Side-chain changes in an antibody Fv designed against Repressor

The starting design was a 230-residue antibody Fv that sat against a largely helical surface of its target, Repressor, using loops from both variable domains. All structures and binding effects described here were predicted by computation, and none was measured in a laboratory.

Target sequence: MTIDYSKLKGRIKEKYGSQQDFAKAIGLSEKIISDKLNNKSYWKQSDIDAATELLGIKKEDIGIYFFN

Starting design: VH: EVQLVQSGAEVKKPGASVKVSCKASGYTSTVLIIHWVRQAPGQGLEWIGGIITYNGRTVYRRKFQGRVTMTADTSTSTVYMELSSLRSEDTAVYYCARRVGPILFAVWGQGTLVTVSS VL: DVQVTQSPSSLSASVGDRVTITCRSSQSISNRVKRLQYSWYLHKPGKAPQLLIYELSKRASGVPDRFSGSGSGTDFTLTISSLQPEDFATYYCMQSRIGGATFGQGTKVEIK

A model of the two together, with the target as the first chain:
Amino acid sequence: MTIDYSKLKGRIKEKYGSQQDFAKAIGLSEKIISDKLNNKSYWKQSDIDAATELLGIKKEDIGIYFFN
Amino acid sequence: EVQLVQSGAEVKKPGASVKVSCKASGYTSTVLIIHWVRQAPGQGLEWIGGIITYNGRTVYRRKFQGRVTMTADTSTSTVYMELSSLRSEDTAVYYCARRVGPILFAVWGQGTLVTVSS
Amino acid sequence: DVQVTQSPSSLSASVGDRVTITCRSSQSISNRVKRLQYSWYLHKPGKAPQLLIYELSKRASGVPDRFSGSGSGTDFTLTISSLQPEDFATYYCMQSRIGGATFGQGTKVEIK
């Protein structure tokens, strides 16, 4: 099962400028972030919670970014 | 919404350490992003650093690198800031503040006065 | 590394005056992290700081529309279109970035 992370990638670019800078902010490696965004690994609930806080995503919008 | 309650005032001697707590209540998320800001008497606001409880990752202002340690206890929704090798110029009111979305300092604790005097 | 210079350090004004406070960053925040990095806080003695403006120009909840924020390049400003008695306070700009946050030195707005 693959999820379309286009909107999440767009939000990351908007708020942080790059996946690298977002990875620094959340405390994960660039590779881990890239793998999650390319469906090579999944987002745990704690990962989603951290990303949501850092990206300013409203609770009701989580599905748009993580479960599209 | 979320309230932040800080530990009480402290009086310390130069060279000692102080550890200030900041407990979040009314919050249901497992992740908090907490920053610390201080104001010395007659001075402006100064950012010290921040911690994300997700994995304990910290970022410190360079001025404080090596003297500050921030930690979190996720089971009690509490973060701590410890400042070591205290000097008289570290006398200040220390605030914790929670990030909410794009707002770095959305919710503030009541402040903790730390006085460093010999 | 980023420094934020706030001016003026203090000003005297009357109720009804238009007040402008300016901050200048040593580093332009352009295409990496846009206007999200600029905010304004109000601080009164004995109280925690209070958010006025975030993301350069958005008013926080409950903040009157006489407060507005703007800016471009390295400069950003807070404008109070008609100063009210409750607005006498110290104002701080703040620039945030991935590696931290920097406050301006503060502007004390005093009654004339």

Binder residues carry the prefix H: (heavy) or L: (light), target residues have no prefix, and numbering is sequential along each chain. In CDR-H1, H:Thr30 hydrogen-bonded to Asp49, H:Val31 lay against Asp49, Ala50 and Glu53, and H:Ile33 covered Glu53 and Leu54. In CDR-H2, H:Tyr54 nestled among Ile26, Ser46, Asp47 and Ala50, while H:Asn55 and H:Arg57 bonded to nearby target backbone. CDR-H3 reached Glu53 and Leu54 through two arginines, and the light chain met Lys15, Tyr16 and Asp21.

The H:R99E variant, in CDR-H3, was predicted to bind far worse than the start. The arginine had donated a hydrogen bond to the backbone of Leu54. Glutamate cannot do this and may also have been repelled by Glu53, although the variant gave no reliable pose to check.

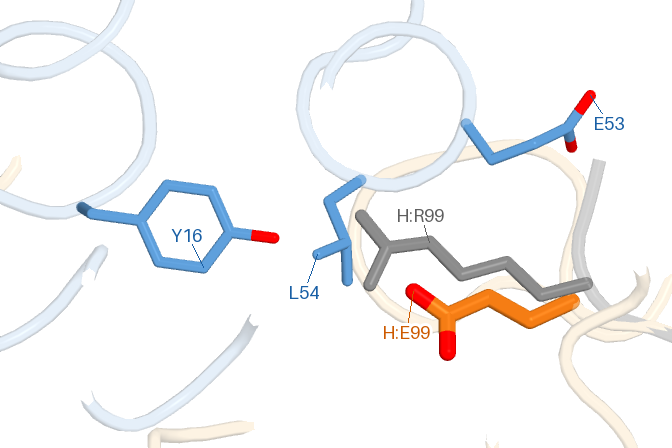
H:R99E near target Tyr16, Glu53 and Leu54, with the old side chain gray, the new one orange and target residues blue. Only one of the repeated predictions is pictured each time, with dashes for its possible hydrogen bonds; the text counts only contacts that most of the models share.

H:Y54W, in CDR-H2, was predicted to be severely damaging. Tyrosine had combined ring packing with a hydrogen bond to Asp47. The variant could not be placed with confidence, but tryptophan is larger and lacks the hydroxyl, so aromatic character alone was probably insufficient.

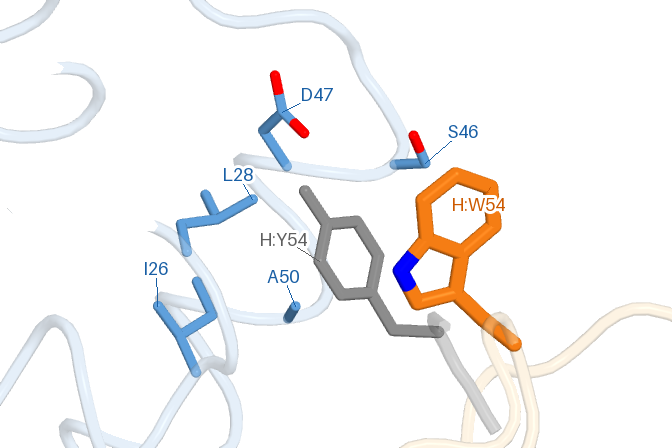
H:Y54W among target Ile26, Leu28, Ser46, Asp47 and Ala50.

With H:Y54D/H:G101L, predicted affinity was far lower than at the start, and the binding mode was uncertain. Aspartate removed the ring and put a negative charge where Asp47 had accepted a hydrogen bond. Leucine added bulk where H:Gly101 had only grazed Glu53 and Gly56. Either change could have been responsible.

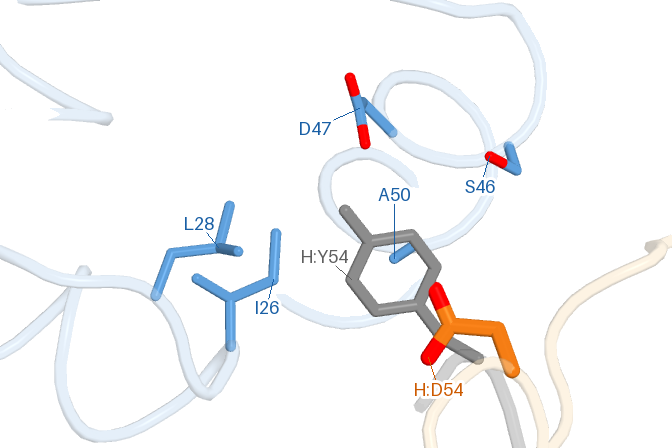
H:Y54D with target Ile26, Leu28, Ser46, Asp47 and Ala50.

H:Y54D/L:L36Q was also predicted to bind far worse, and no dependable pose emerged. Besides losing the tyrosine, it put a polar amide in place of the CDR-L1 leucine that had rested against Lys15. The recurring loss of H:Tyr54 made that the likelier cause, though the glutamine was not tested alone.

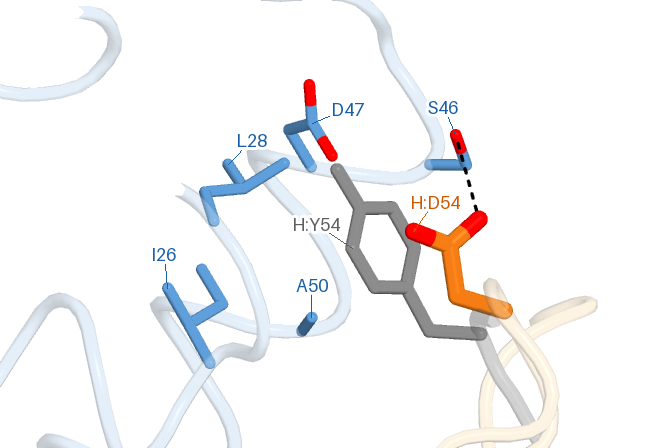
H:Y54D beside target Ile26, Ser46, Asp47 and Ala50.

H:G101S, in CDR-H3, was predicted to be advantageous and became the incumbent, the best design so far. Where glycine had made only glancing contact, serine hydrogen-bonded to the Leu54 backbone and packed against Leu55. H:Arg99 lost its own bond to that backbone, while H:Pro102 settled against Lys15 and Tyr16. The gain may therefore have reflected a reseating of the loop as well as the small polar side chain itself.

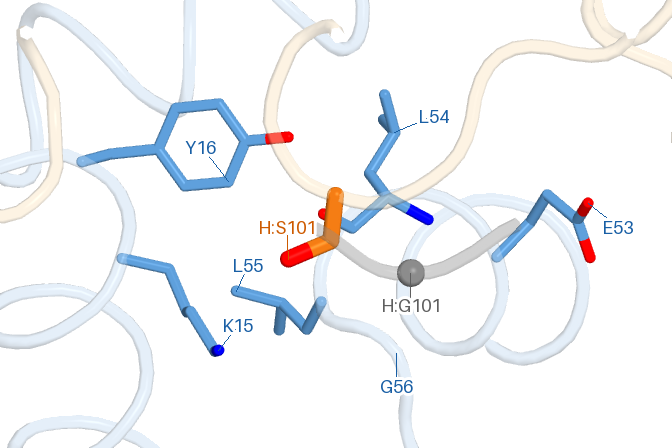
H:G101S with target Lys15, Tyr16, Leu54 and Leu55.

On this new incumbent, H:T30Y was predicted to be strongly damaging. Threonine had hydrogen-bonded to Asp49 from close range. The variant's placement was unresolved, but tyrosine holds its hydroxyl much farther out and plausibly did not fit.

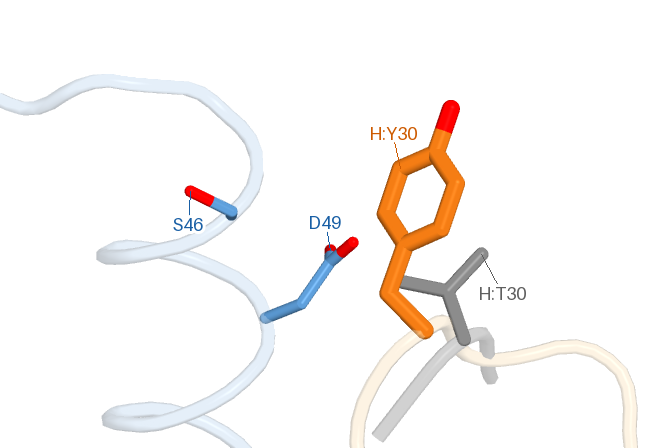
H:T30Y near target Ser46 and Asp49.

Predicted affinity was far lower for H:R98Y than for the incumbent. The arginine had formed a salt bridge with Glu53, which neutral tyrosine cannot reproduce. Loss of that charge pair was the likely explanation, though no trustworthy complex was available to inspect.

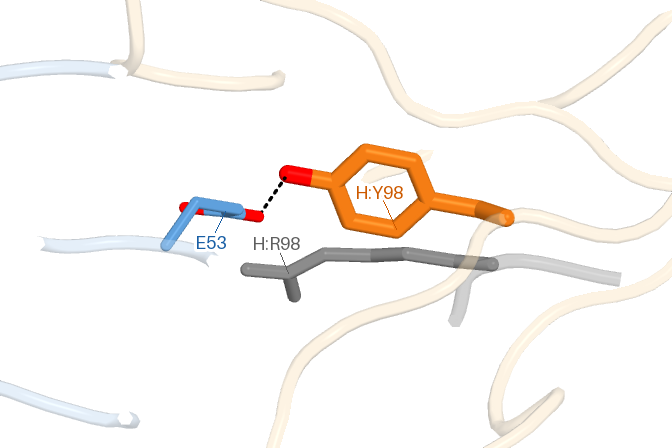
H:R98Y beside target Glu53.

The H:V31N variant was predicted to bind much worse and had no well-defined pose. Valine had packed against Asp49 and Ala50. Asparagine is similar in size but polar, and burying its amide without suitable partners may have been costly.

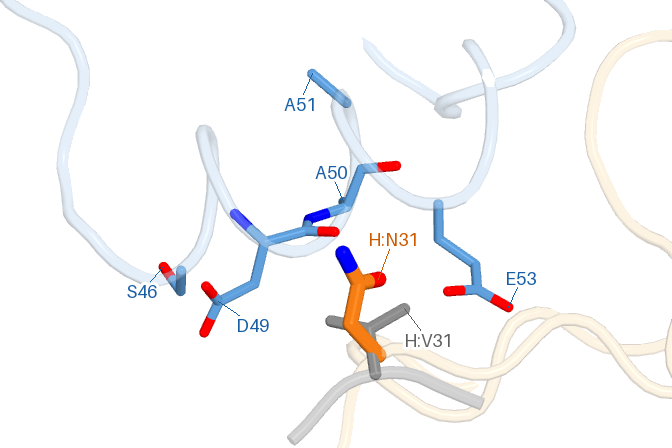
H:V31N near target Asp49, Ala50 and Glu53.

L:V33A, in CDR-L1, was predicted to be tolerated, with no clear gain, and was not carried forward. In the incumbent this valine only brushed Glu14 and Gly17, and alanine made no lasting contact, consistent with a peripheral position. Elsewhere, H:Tyr54 gained packing against Leu28 and H:Pro102 lost its packing against Lys15.

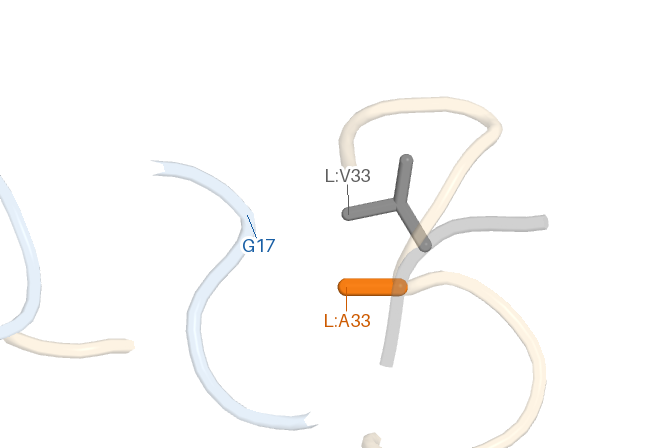
L:V33A near target Gly17.

H:I33V/L:G99Q was predicted to bind better, and both changes entered the incumbent. The shorter valine kept isoleucine's contact with Leu54 but gave up that with Glu53. In CDR-L3, where glycine had made no steady contact, glutamine lay against Lys24 and hydrogen-bonded to its backbone. That added reach was a plausible benefit, but the two contributions were not separated.

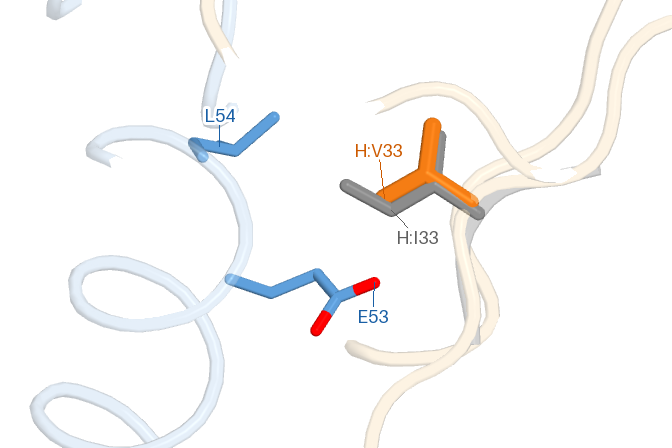
H:I33V beside target Glu53 and Leu54.

For L:E55W, in CDR-L2, predicted affinity was lower than the incumbent's. Glutamate had formed a salt bridge with Lys15, whereas tryptophan scarcely reached that residue. A large neutral ring appeared to be a poor substitute for the complementary charge.

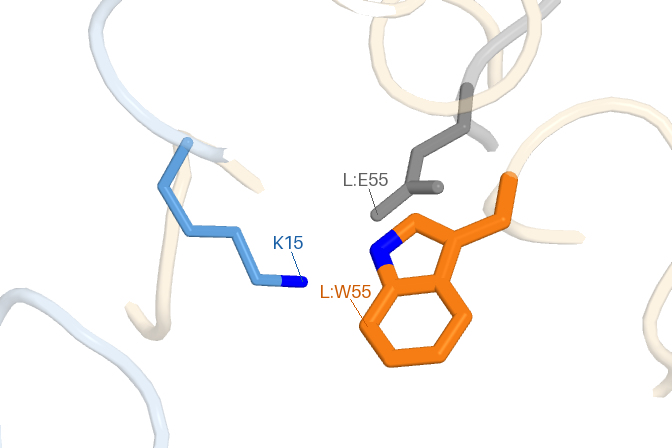
L:E55W beside target Lys15.

H:T30Y/L:E55A was predicted to be severely damaging and could not be positioned reliably. It removed both the threonine bonded to Asp49 and the glutamate paired with Lys15. Because H:T30Y alone had already caused a large predicted loss, the cost of the alanine remained unknown.

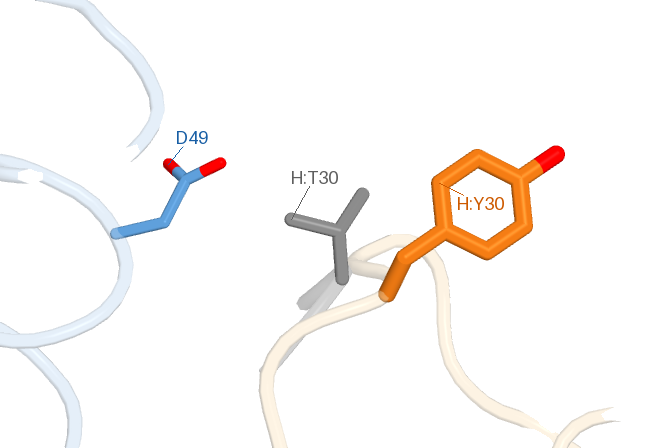
H:T30Y beside target Asp49.

H:P102I, in CDR-H3, gave higher predicted affinity and became the incumbent. Its own contacts did not explain this, since proline had packed against Tyr16 and isoleucine only skimmed Lys15, Tyr16 and Leu54. However, H:Arg99 gained packing against Leu54, and the H:Ser101 backbone gained a hydrogen bond to Tyr16. Removing proline's backbone constraint may have let these neighbours fit more closely.

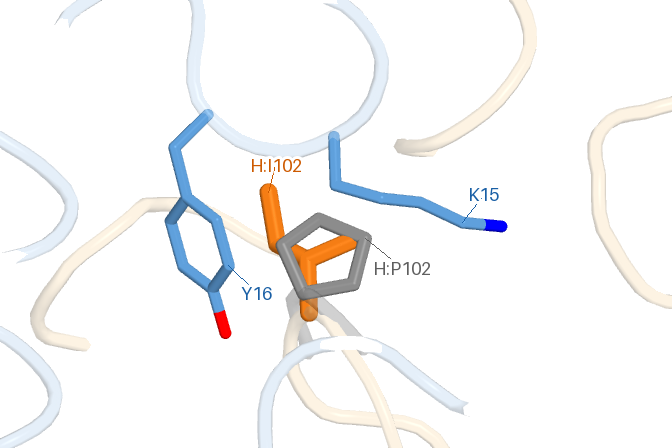
H:P102I near target Lys15 and Tyr16.

H:T30N/L:E55W was predicted to bind far worse than this incumbent. Threonine had bonded to Asp49 through both side chain and backbone; asparagine packed there and kept only the side-chain bond. Tryptophan lay against Lys15 in place of the salt bridge. H:Arg99 lost its contacts with Tyr16 and Leu54, and H:Ser101 its backbone bond to Glu53, although L:Ile98 gained packing against Lys24 and Ala25. The drop exceeded that of L:E55W alone, suggesting a cost from asparagine too, but the incumbents differed.

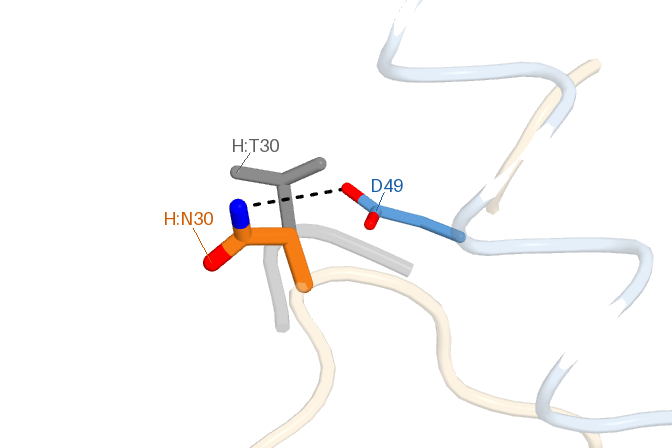
H:T30N beside target Asp49.

H:T30S/L:V33D was predicted to bind about as well as the incumbent, which was retained. Serine preserved both of threonine's hydrogen bonds to Asp49, suggesting that a short hydroxyl side chain mattered more than the methyl group. L:Val33 had only skirted the stretch from Lys13 to Gly17, and aspartate made no persistent contact.

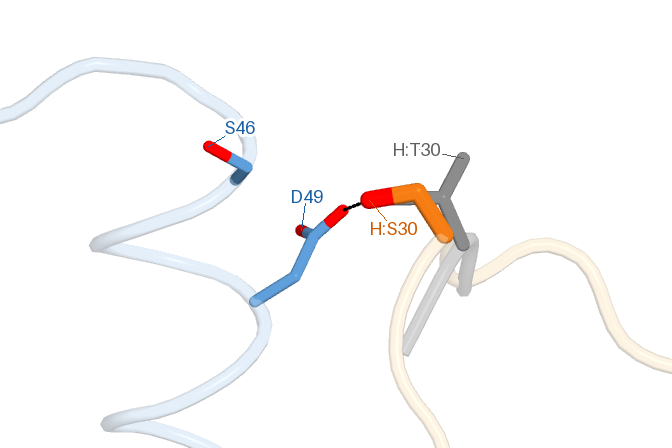
H:T30S near target Ser46 and Asp49.

The best design overall carried H:I33V/H:G101S/H:P102I/L:G99Q. It was predicted to bind far better than the start, with a confidently modelled interface.

Final design: VH: EVQLVQSGAEVKKPGASVKVSCKASGYTSTVLVIHWVRQAPGQGLEWIGGIITYNGRTVYRRKFQGRVTMTADTSTSTVYMELSSLRSEDTAVYYCARRVSIILFAVWGQGTLVTVSS VL: DVQVTQSPSSLSASVGDRVTITCRSSQSISNRVKRLQYSWYLHKPGKAPQLLIYELSKRASGVPDRFSGSGSGTDFTLTISSLQPEDFATYYCMQSRIQGATFGQGTKVEIK

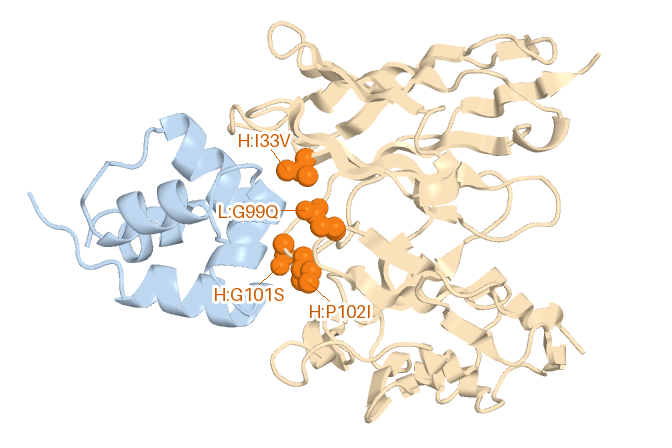
The final complex, with the target pale blue, the binder pale orange and side chains that differ from the start as orange spheres.

Taken together, the predictions favored a close fit along the target helix from Ser46 to Leu54. This meant a short hydroxyl side chain at H:30 for Asp49, a small nonpolar one at H:31 for Ala50, and tyrosine at H:54 to pack while bonding to Asp47. They also favored complementary charges, with H:Arg98 opposite Glu53 and L:Glu55 opposite Lys15, and kept H:Arg99 beside Tyr16 and Leu54. Further gains came with serine at H:101, isoleucine in place of proline at H:102, and valine at H:33 together with glutamine at L:99, while L:33 appeared permissive. The changes to avoid, by these predictions, were added bulk at H:30, a polar amide at H:31, replacement of H:Tyr54 even by tryptophan, charge reversal at H:99 and loss of either salt bridge.